The starting design is a 93-residue minibinder with three helices, modelled against odorant-binding protein 18a from the ananassae subgroup of fruit flies.

Target sequence: MAVPRHSLVCLSFLLSFTICFAAEDCLKVYNLTSKKVESVPPSTPVSEVPHNIKCYSRCIIDEYFGDDDKIDLKRLENRARDDEKVILADCKQKYDDDSSDRCDYAYKIIQCLYLGRVN

Starting binder sequence: DEALRELLEKLRETVRFAEDFFEENRKYLDREEARRLRRAIRRLRRAVEATAETGDPSARTIRRLLRENRELAEELERAAFSADFYGPWGLNR

This is the structural model for those sequences.
């Protein structure tokens, strides 16, 4: 059985009796499969990415969003590496003032981090 | 005694969860992250098995179990970040 990504976090704090299915819930909410999400090449212009895939991404990383509906670097302090936090800070500077909807923003951040890590 | 048995059962559940998580998500982890997570799983599993065999409820034994559990939790939190942010494409492609 596949273990949803978010259930790991819940188990860490709500040990044994709470099962979180956030990743599976996000796929179901947006009528997606992991294979479909993974089929989108990482360099695909965000405007060309199916909107439900972008909203799936927003759903998956929801816990990292602050009150302003932007990525909050303080929520990553114990999880992301220092080099990743530097990349994310640059990504935020690029996109936080963008008038994108929340799904587009989330996908832009994820893509920006990924391309910064692999290049 | 009863507390120890319950603690060991909780820790076994944590190990099973971590093993399943690793199997399903290993492609999202870089090589070093995967190695650290696998090692943390192994260390907790071994500590649990050893304690189950001896039944030793000493403070030293409890501190070892809790330390290994905490270290595994830290590696799981790191792996969750990687799965969430690199999930579409992975890092080991």
């Amino acid at each position: 059985m596949a273990v949803p990504r978010h259930s790991l976090v819940c188990l860490s704090f709500l040990l044994s009796f709470t099962i979180c299915f956030a990743a599976e819930d996000c796929l179901k909410v947006y009528n997606l499969t992991s294979k479909k999400v993974e089929s989108v090449p990482p360099s695909t212009p965000v405007s060309e990415v199916p909107h439900n895939i972008k909203c799936y991404s927003r759903c998956i990383i929801d816990e990292y969003f602050g009150d302003d509906d932007k990525i909050d670097l303080k929520r990553l302090e114990n999880r992301a590496r220092d080099d990743e936090k530097v990349i994310l800070a640059d990504c935020k500077q690029k996109y936080d003032d963008d008038s994108s909807d929340r799904c587009d923003y989330a996908y832009k951040i994820i893509q920006c981090l990924y391309l910064g890590r692999v290049n | 005694d009863e507390a120890l048995r319950e603690l060991l059962e909780k820790l076994r559940e944590t190990v099973r969860f971590a093993e399943d998580f690793f199997e399903e998500n290993r492609k999202y982890l870089d090589r070093e992250e995967a190695r650290r997570l696998r090692r943390a799983i192994r260390r907790l599993r071994r500590a649990v098995e050893a304690t189950a065999e001896t039944g030793d409820p000493s403070a030293r034994t409890i501190r070892r179990l809790l330390r290994e559990n905490r270290e595994l939790a830290e590696e799981l939190e790191r792996a969750a970040f990687s799965a969430d942010f690199y999930g579409p494409w992975g890092l080991n492609r």

The end of the binder's third helix and the loop after it lie against several target helices, where the binder's F81, F85, Y86 and W89 meet largely nonpolar and aromatic side chains. Elsewhere, binder K27 forms a salt bridge with target E38, and binder D30 pairs with target R81 and R117. All structures and outcomes here come from computation, and none has been measured. Each design is made from, and compared with, the best one so far, called the parent.

## Design 1: Y86->F + W89->S

Binder Y86 hydrogen-bonds to target E84 and R117 and packs against L113, Y114 and R117. Binder W89 lies against target P42, Y107, I110, Q111 and Y114 and hydrogen-bonds to the backbone of V40. The double swap underperforms in silico. F86 keeps the packing but loses the hydrogen bonds, S89 makes no lasting contact, and the pose shifts. Either loss could be responsible.

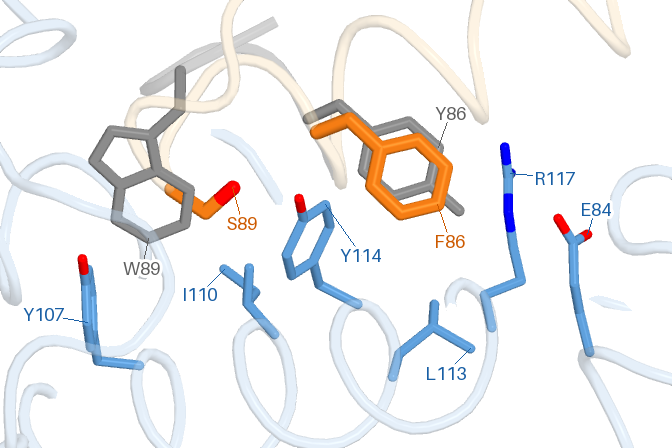
Y86->F + W89->S near target E84, Y107, I110 and R117, with old side chains gray, new ones orange and target residues blue. These views use one predicted model apiece and draw its polar contacts as dashes; the text follows the consensus of the predictions, so the two can differ.

## Design 2: F85->L

Binder F85, on the third helix, sits among target I61, Y64, L76, I110 and L113. Leucine here is expected to reduce affinity. It reaches only I61 and I110, which suggests that a smaller nonpolar side chain leaves this pocket underfilled.

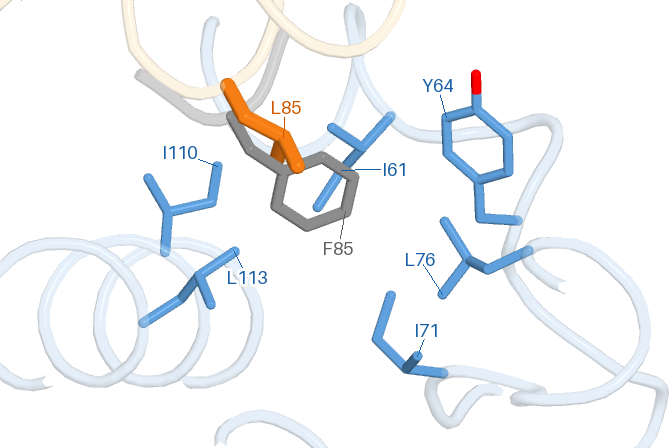
F85->L among target I61, Y64, L76, I110 and L113.

## Design 3: K27->R

K27, in the loop after the binder's first helix, pairs with target E38. Arginine leaves predicted affinity about level. It preserves the salt bridge while coming near the like-charged target R5, so either basic residue seems to serve.

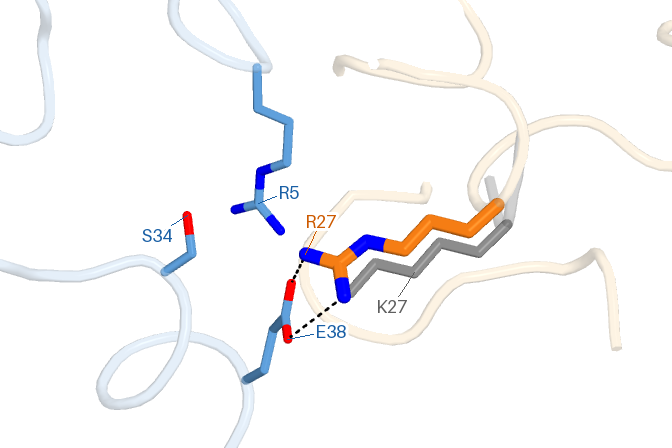
K27->R beside target R5, S34 and E38.

## Design 4: E13->D

Binder E13, on the first helix, has no stable contact with the target. Shortening it makes no real difference in silico. Aspartate carries the same charge and likewise finds no partner.

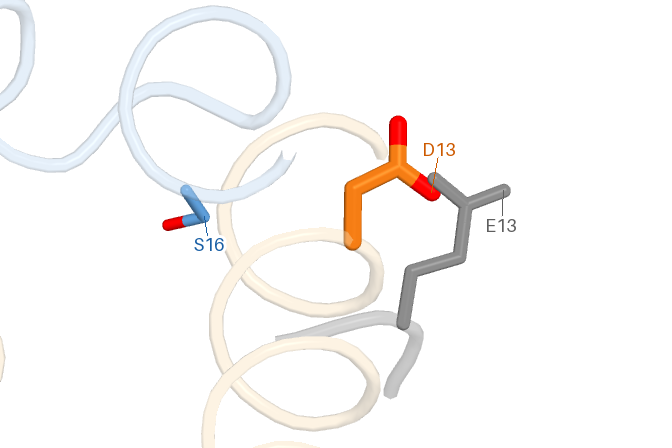
E13->D with target S16 nearby.

## Design 5: R78->T + D84->E

Both positions are on the binder's third helix. R78 forms a salt bridge with target E84 and rests on R81, close to the positive charges of R81 and R117. Binder D84 touches target I60 and Y64, hydrogen-bonds to Y64 and lies near the acidic E63.

The design performs much like the parent in silico. The pose shifts, T78 rests on target R79, and the new glutamate repeats the aspartate's contacts. Giving up a salt bridge may be offset by relief of repulsion and by a new pairing of binder E77 with target R79.

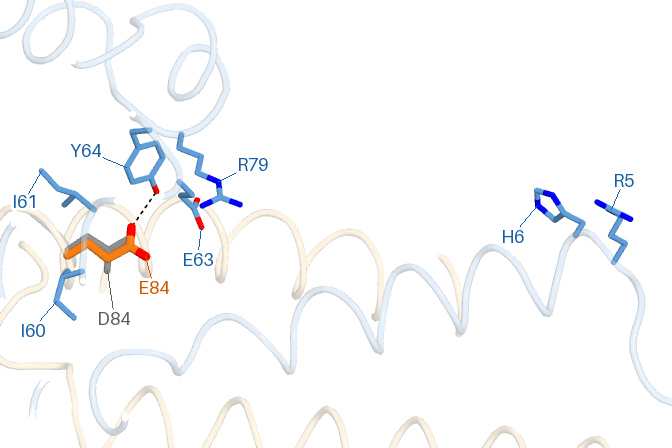
D84->E near target I60, E63 and Y64.

## Design 6: Y28->E + F85->D

Binder loop residue Y28 leans on target R5 and hydrogen-bonds to R5 and E38, while binder F85 occupies the pocket around target I61 and L113. Together the swaps are expected to reduce affinity sharply, and the model cannot place the binder reliably. Burying a carboxylate among nonpolar groups is a plausible cause, but the loss of Y28 may matter too.

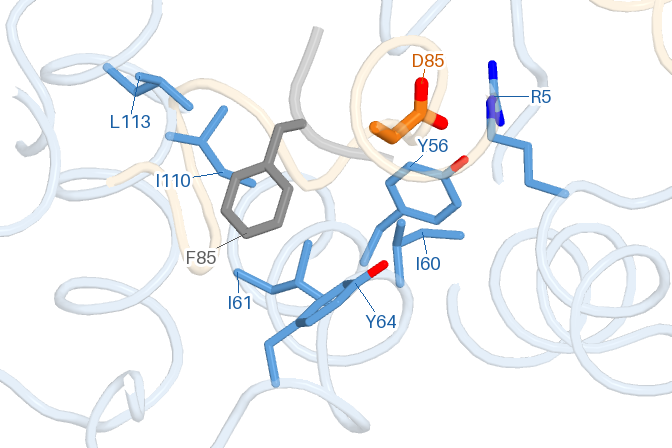
F85->D, overlaid on the parent's pose, with target I61, Y64, I110 and L113.

## Design 7: D20->E

D20, on the binder's first helix, does not engage the target consistently. Predicted affinity holds steady with glutamate, whose extra methylene brings no lasting contact.

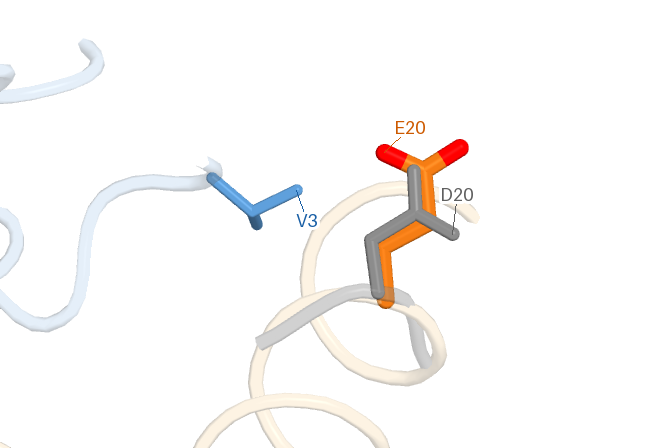
D20->E with target V3 nearby.

## Design 8: E77->M

Binder E77, on the third helix, only grazes target N78 and R79. With methionine, the design roughly matches the parent in silico. M77 packs against R79, but the binder's K27 loses its salt bridge, and its F81 and F85 slip off target L88 and L76, respectively. These changes may cancel.

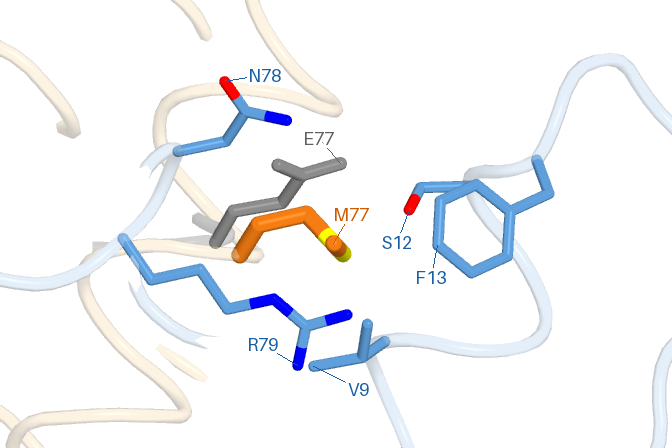
E77->M beside target F13, N78 and R79.

## Design 9: Y86->W

Binder Y86 combines hydrogen bonds to target E84 and R117 with packing on L113, Y114 and R117. Tryptophan underperforms it in silico. The larger ring still meets Y114 and R117 but loses L113 and the hydrogen bonds. The site appears to favor tyrosine's shape and the placement of its hydroxyl over extra bulk.

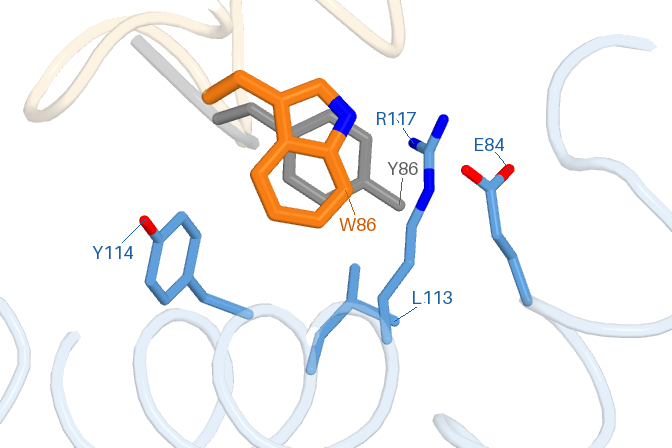
Y86->W among target E84, L113, Y114 and R117.

## Design 10: E13->R + E77->I

Binder E13 has no regular partner, and binder E77 just brushes target N78 and R79. No clear change in affinity is predicted for the pair. R13 stays unengaged despite the reversed charge, while I77 packs on target R79, apparently to as little effect as methionine.

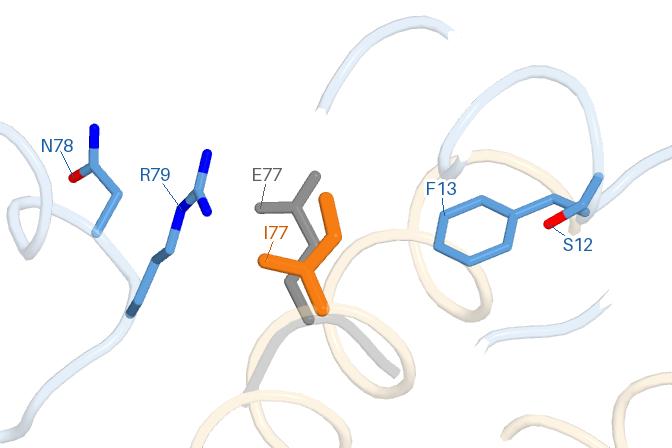
E77->I beside target F13, N78 and R79.

## Design 11: A73->V

A73, on the binder's third helix, makes no persistent contact. The valine design comes out even with the parent in silico. V73 does reach target L15, but this small nonpolar contact outside the main site seems to add little.

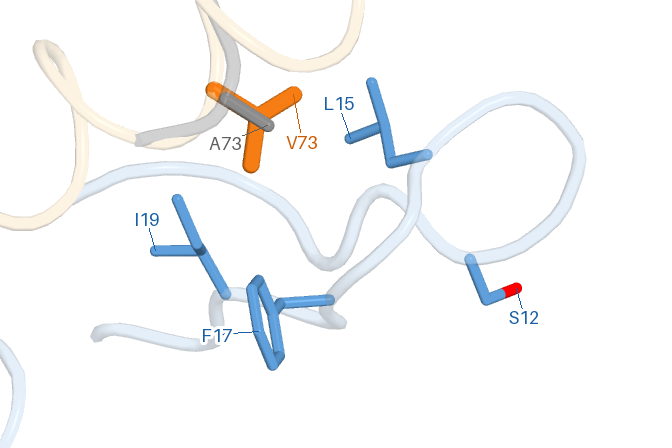
A73->V near target S12, L15, F17 and I19.

## Design 12: P88->H

P88, in the binder's C-terminal loop, touches only target V37. Histidine is expected to enhance affinity, and this design becomes the parent. H88 keeps V37, adds packing against target Y56, S57 and I110, and hydrogen-bonds to S57. Its polar ring probably fills space that proline left open while satisfying the serine hydroxyl. The pose also shifts: binder E77 pairs with target R79, and binder W89 trades target I110 for E38.

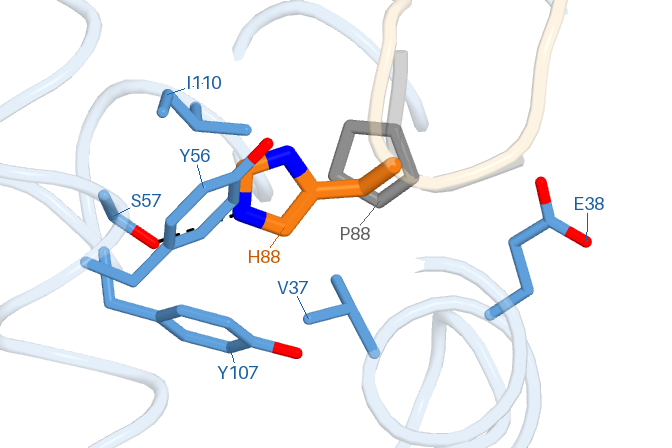
P88->H among target V37, Y56, S57 and I110.

## Design 13: E77->Q

In the new parent, binder E77 rests on target R79 and forms a salt bridge with it. Glutamine leaves predicted affinity essentially unchanged. Q77 hardly reaches R79, so the bridge looks dispensable, in keeping with the earlier tolerance at this position.

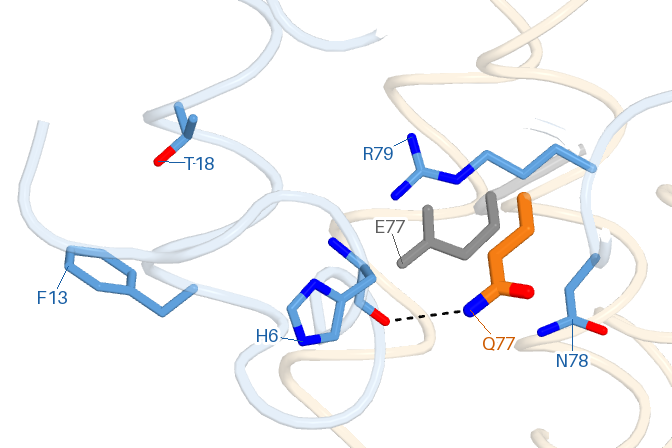
E77->Q near target N78 and R79.

## Design 14: Y86->K + W89->Y

Binder Y86 hydrogen-bonds to target E84 and R117 and packs on these and L113. Binder W89 contacts target E38, P42, Y107, Q111 and Y114 and bonds to the V40 backbone. This design underperforms badly in silico, with no dependable pose. Lysine could be repelled by R117, and tyrosine may not reproduce the indole's fit, but the two effects cannot be separated.

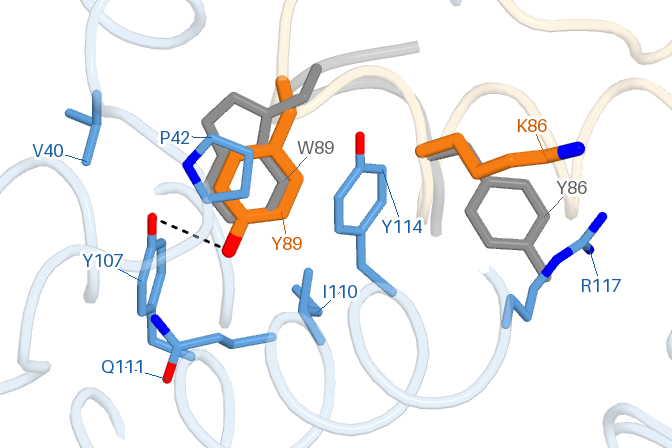
Y86->K + W89->Y with target V40, P42, Y107, Y114 and R117.

## Design 15: K27->R

With H88 in place, binder K27 only skims target E38. Arginine again has no appreciable effect on predicted affinity. It restores the salt bridge, which suggests that this pairing contributes little.

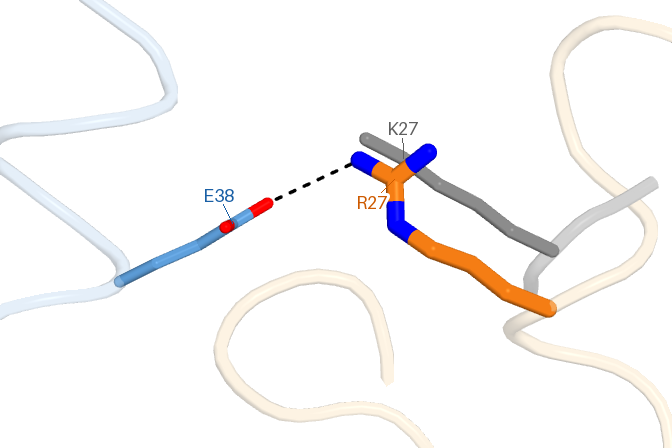
K27->R beside target E38.

## Design 16: F85->Y

Binder F85 now nestles against target I61, Y64, I110 and L113. Adding a hydroxyl is expected to reduce affinity greatly. The pose shifts, yet Y85 retains those neighbors and adds L76, so the contacts alone do not explain the drop. The hydroxyl may be crowded, or buried without a hydrogen-bond partner.

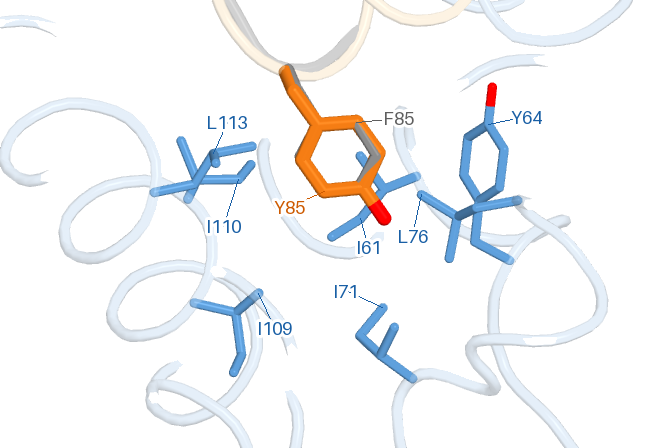
F85->Y among target I61, Y64, L76, I110 and L113.

## Design 17: Y86->N

Binder Y86 packs on target E84, L113 and R117, with hydrogen bonds to the two charged residues. In silico, asparagine underperforms the parent. N86 keeps a hydrogen bond to R117 but loses the E84 bond and all the packing. Taken with the tryptophan result, this suggests that the position needs both a fitting ring and a well-placed polar tip.

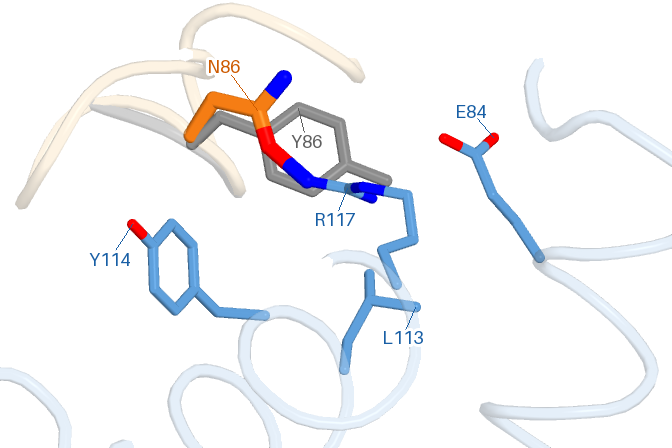
Y86->N near target E84, L113, Y114 and R117.

## Design 18: A3->G

A3, at the start of the binder's first helix, lies away from the target. The swap is neutral in silico. Glycine makes no contact either, and any cost to the helix does not show in the outcome.

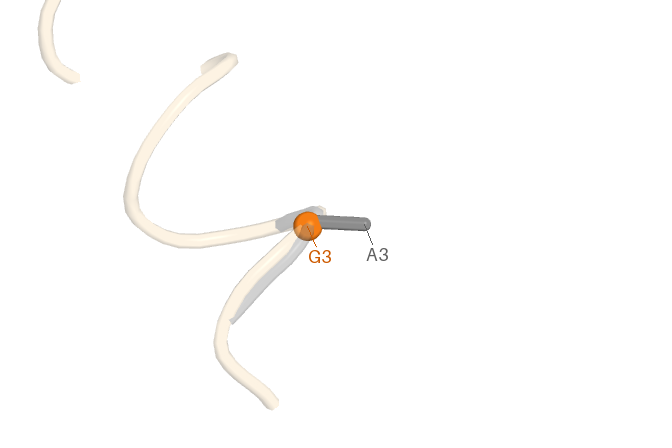
A3->G, with the old binder overlaid on the new pose and no target residue close enough to draw.

## Design 19: G87->P + G90->P

These glycines flank H88 and W89 in the binder's loop. G87 lightly touches target E38, and G90 does the same with target Y114. The double swap outperforms the parent by a wide margin in silico and replaces it.

In a shifted pose, P87 packs on target I60 and P90 on target E38. Binder H88 gains target Y107, and binder W89 gains P41 and I110 while leaving E38. Proline restricts the backbone far more than glycine does, so the pair may hold the loop in a shape that seats these rings well. Neither swap is tested alone, so neither can be credited individually.

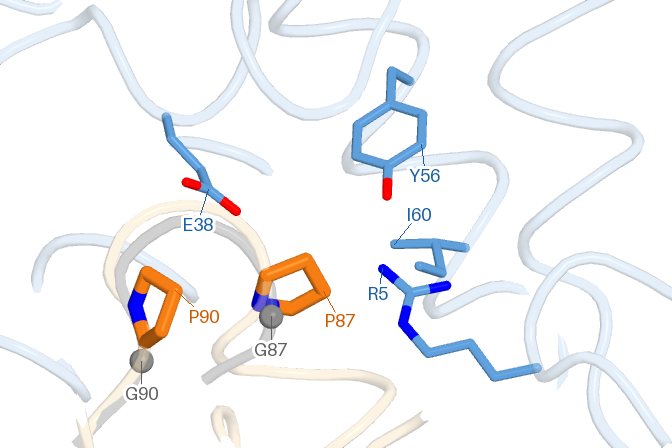
G87->P + G90->P near target E38, Y56 and I60.

## What the target wants

Design 19 is the best overall, carrying G87->P + P88->H + G90->P. It far outperforms the starting design in silico, and its interface is modelled with confidence.

Final binder sequence: DEALRELLEKLRETVRFAEDFFEENRKYLDREEARRLRRAIRRLRRAVEATAETGDPSARTIRRLLRENRELAEELERAAFSADFYPHWPLNR

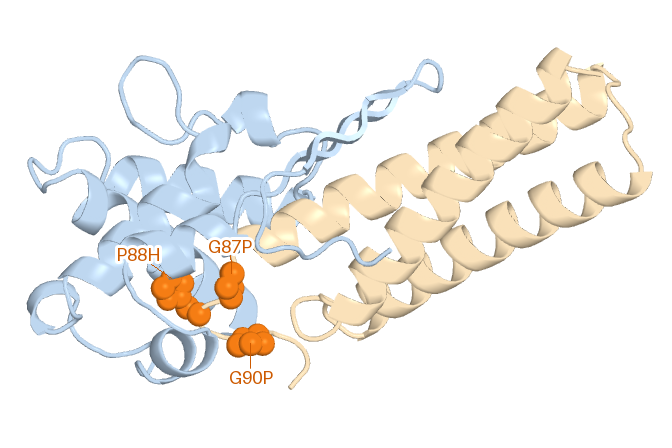
The final complex, with the target pale blue, the binder pale orange and the side chains changed from the start as orange spheres.

The predictions favor an interface carried by binder positions 85 to 90. Position 85 suits phenylalanine, whose nonpolar ring fits among target I61, Y64, I110 and L113. Position 86 suits tyrosine, which packs on target L113 while bonding to E84 and R117. Histidine at 88 contacts target V37, Y56, Y107 and I110 and bonds to S57, and prolines at 87 and 90 are favored as a pair. W89 is worth keeping for its broad packing and its bond to the target's V40 backbone, although it is only ever replaced alongside Y86. Binder F81 also packs widely, around target L76, L88 and L113, but is never varied.

The predictions argue against shrinking the side chain at binder position 85 or adding polarity to it, and against replacing Y86 with a bulkier ring or a short polar group. They offer little reward for the swaps tried at binder positions 3, 13, 20, 27, 73 and 77, or at 78 and 84 together, even where a new contact or salt bridge appears.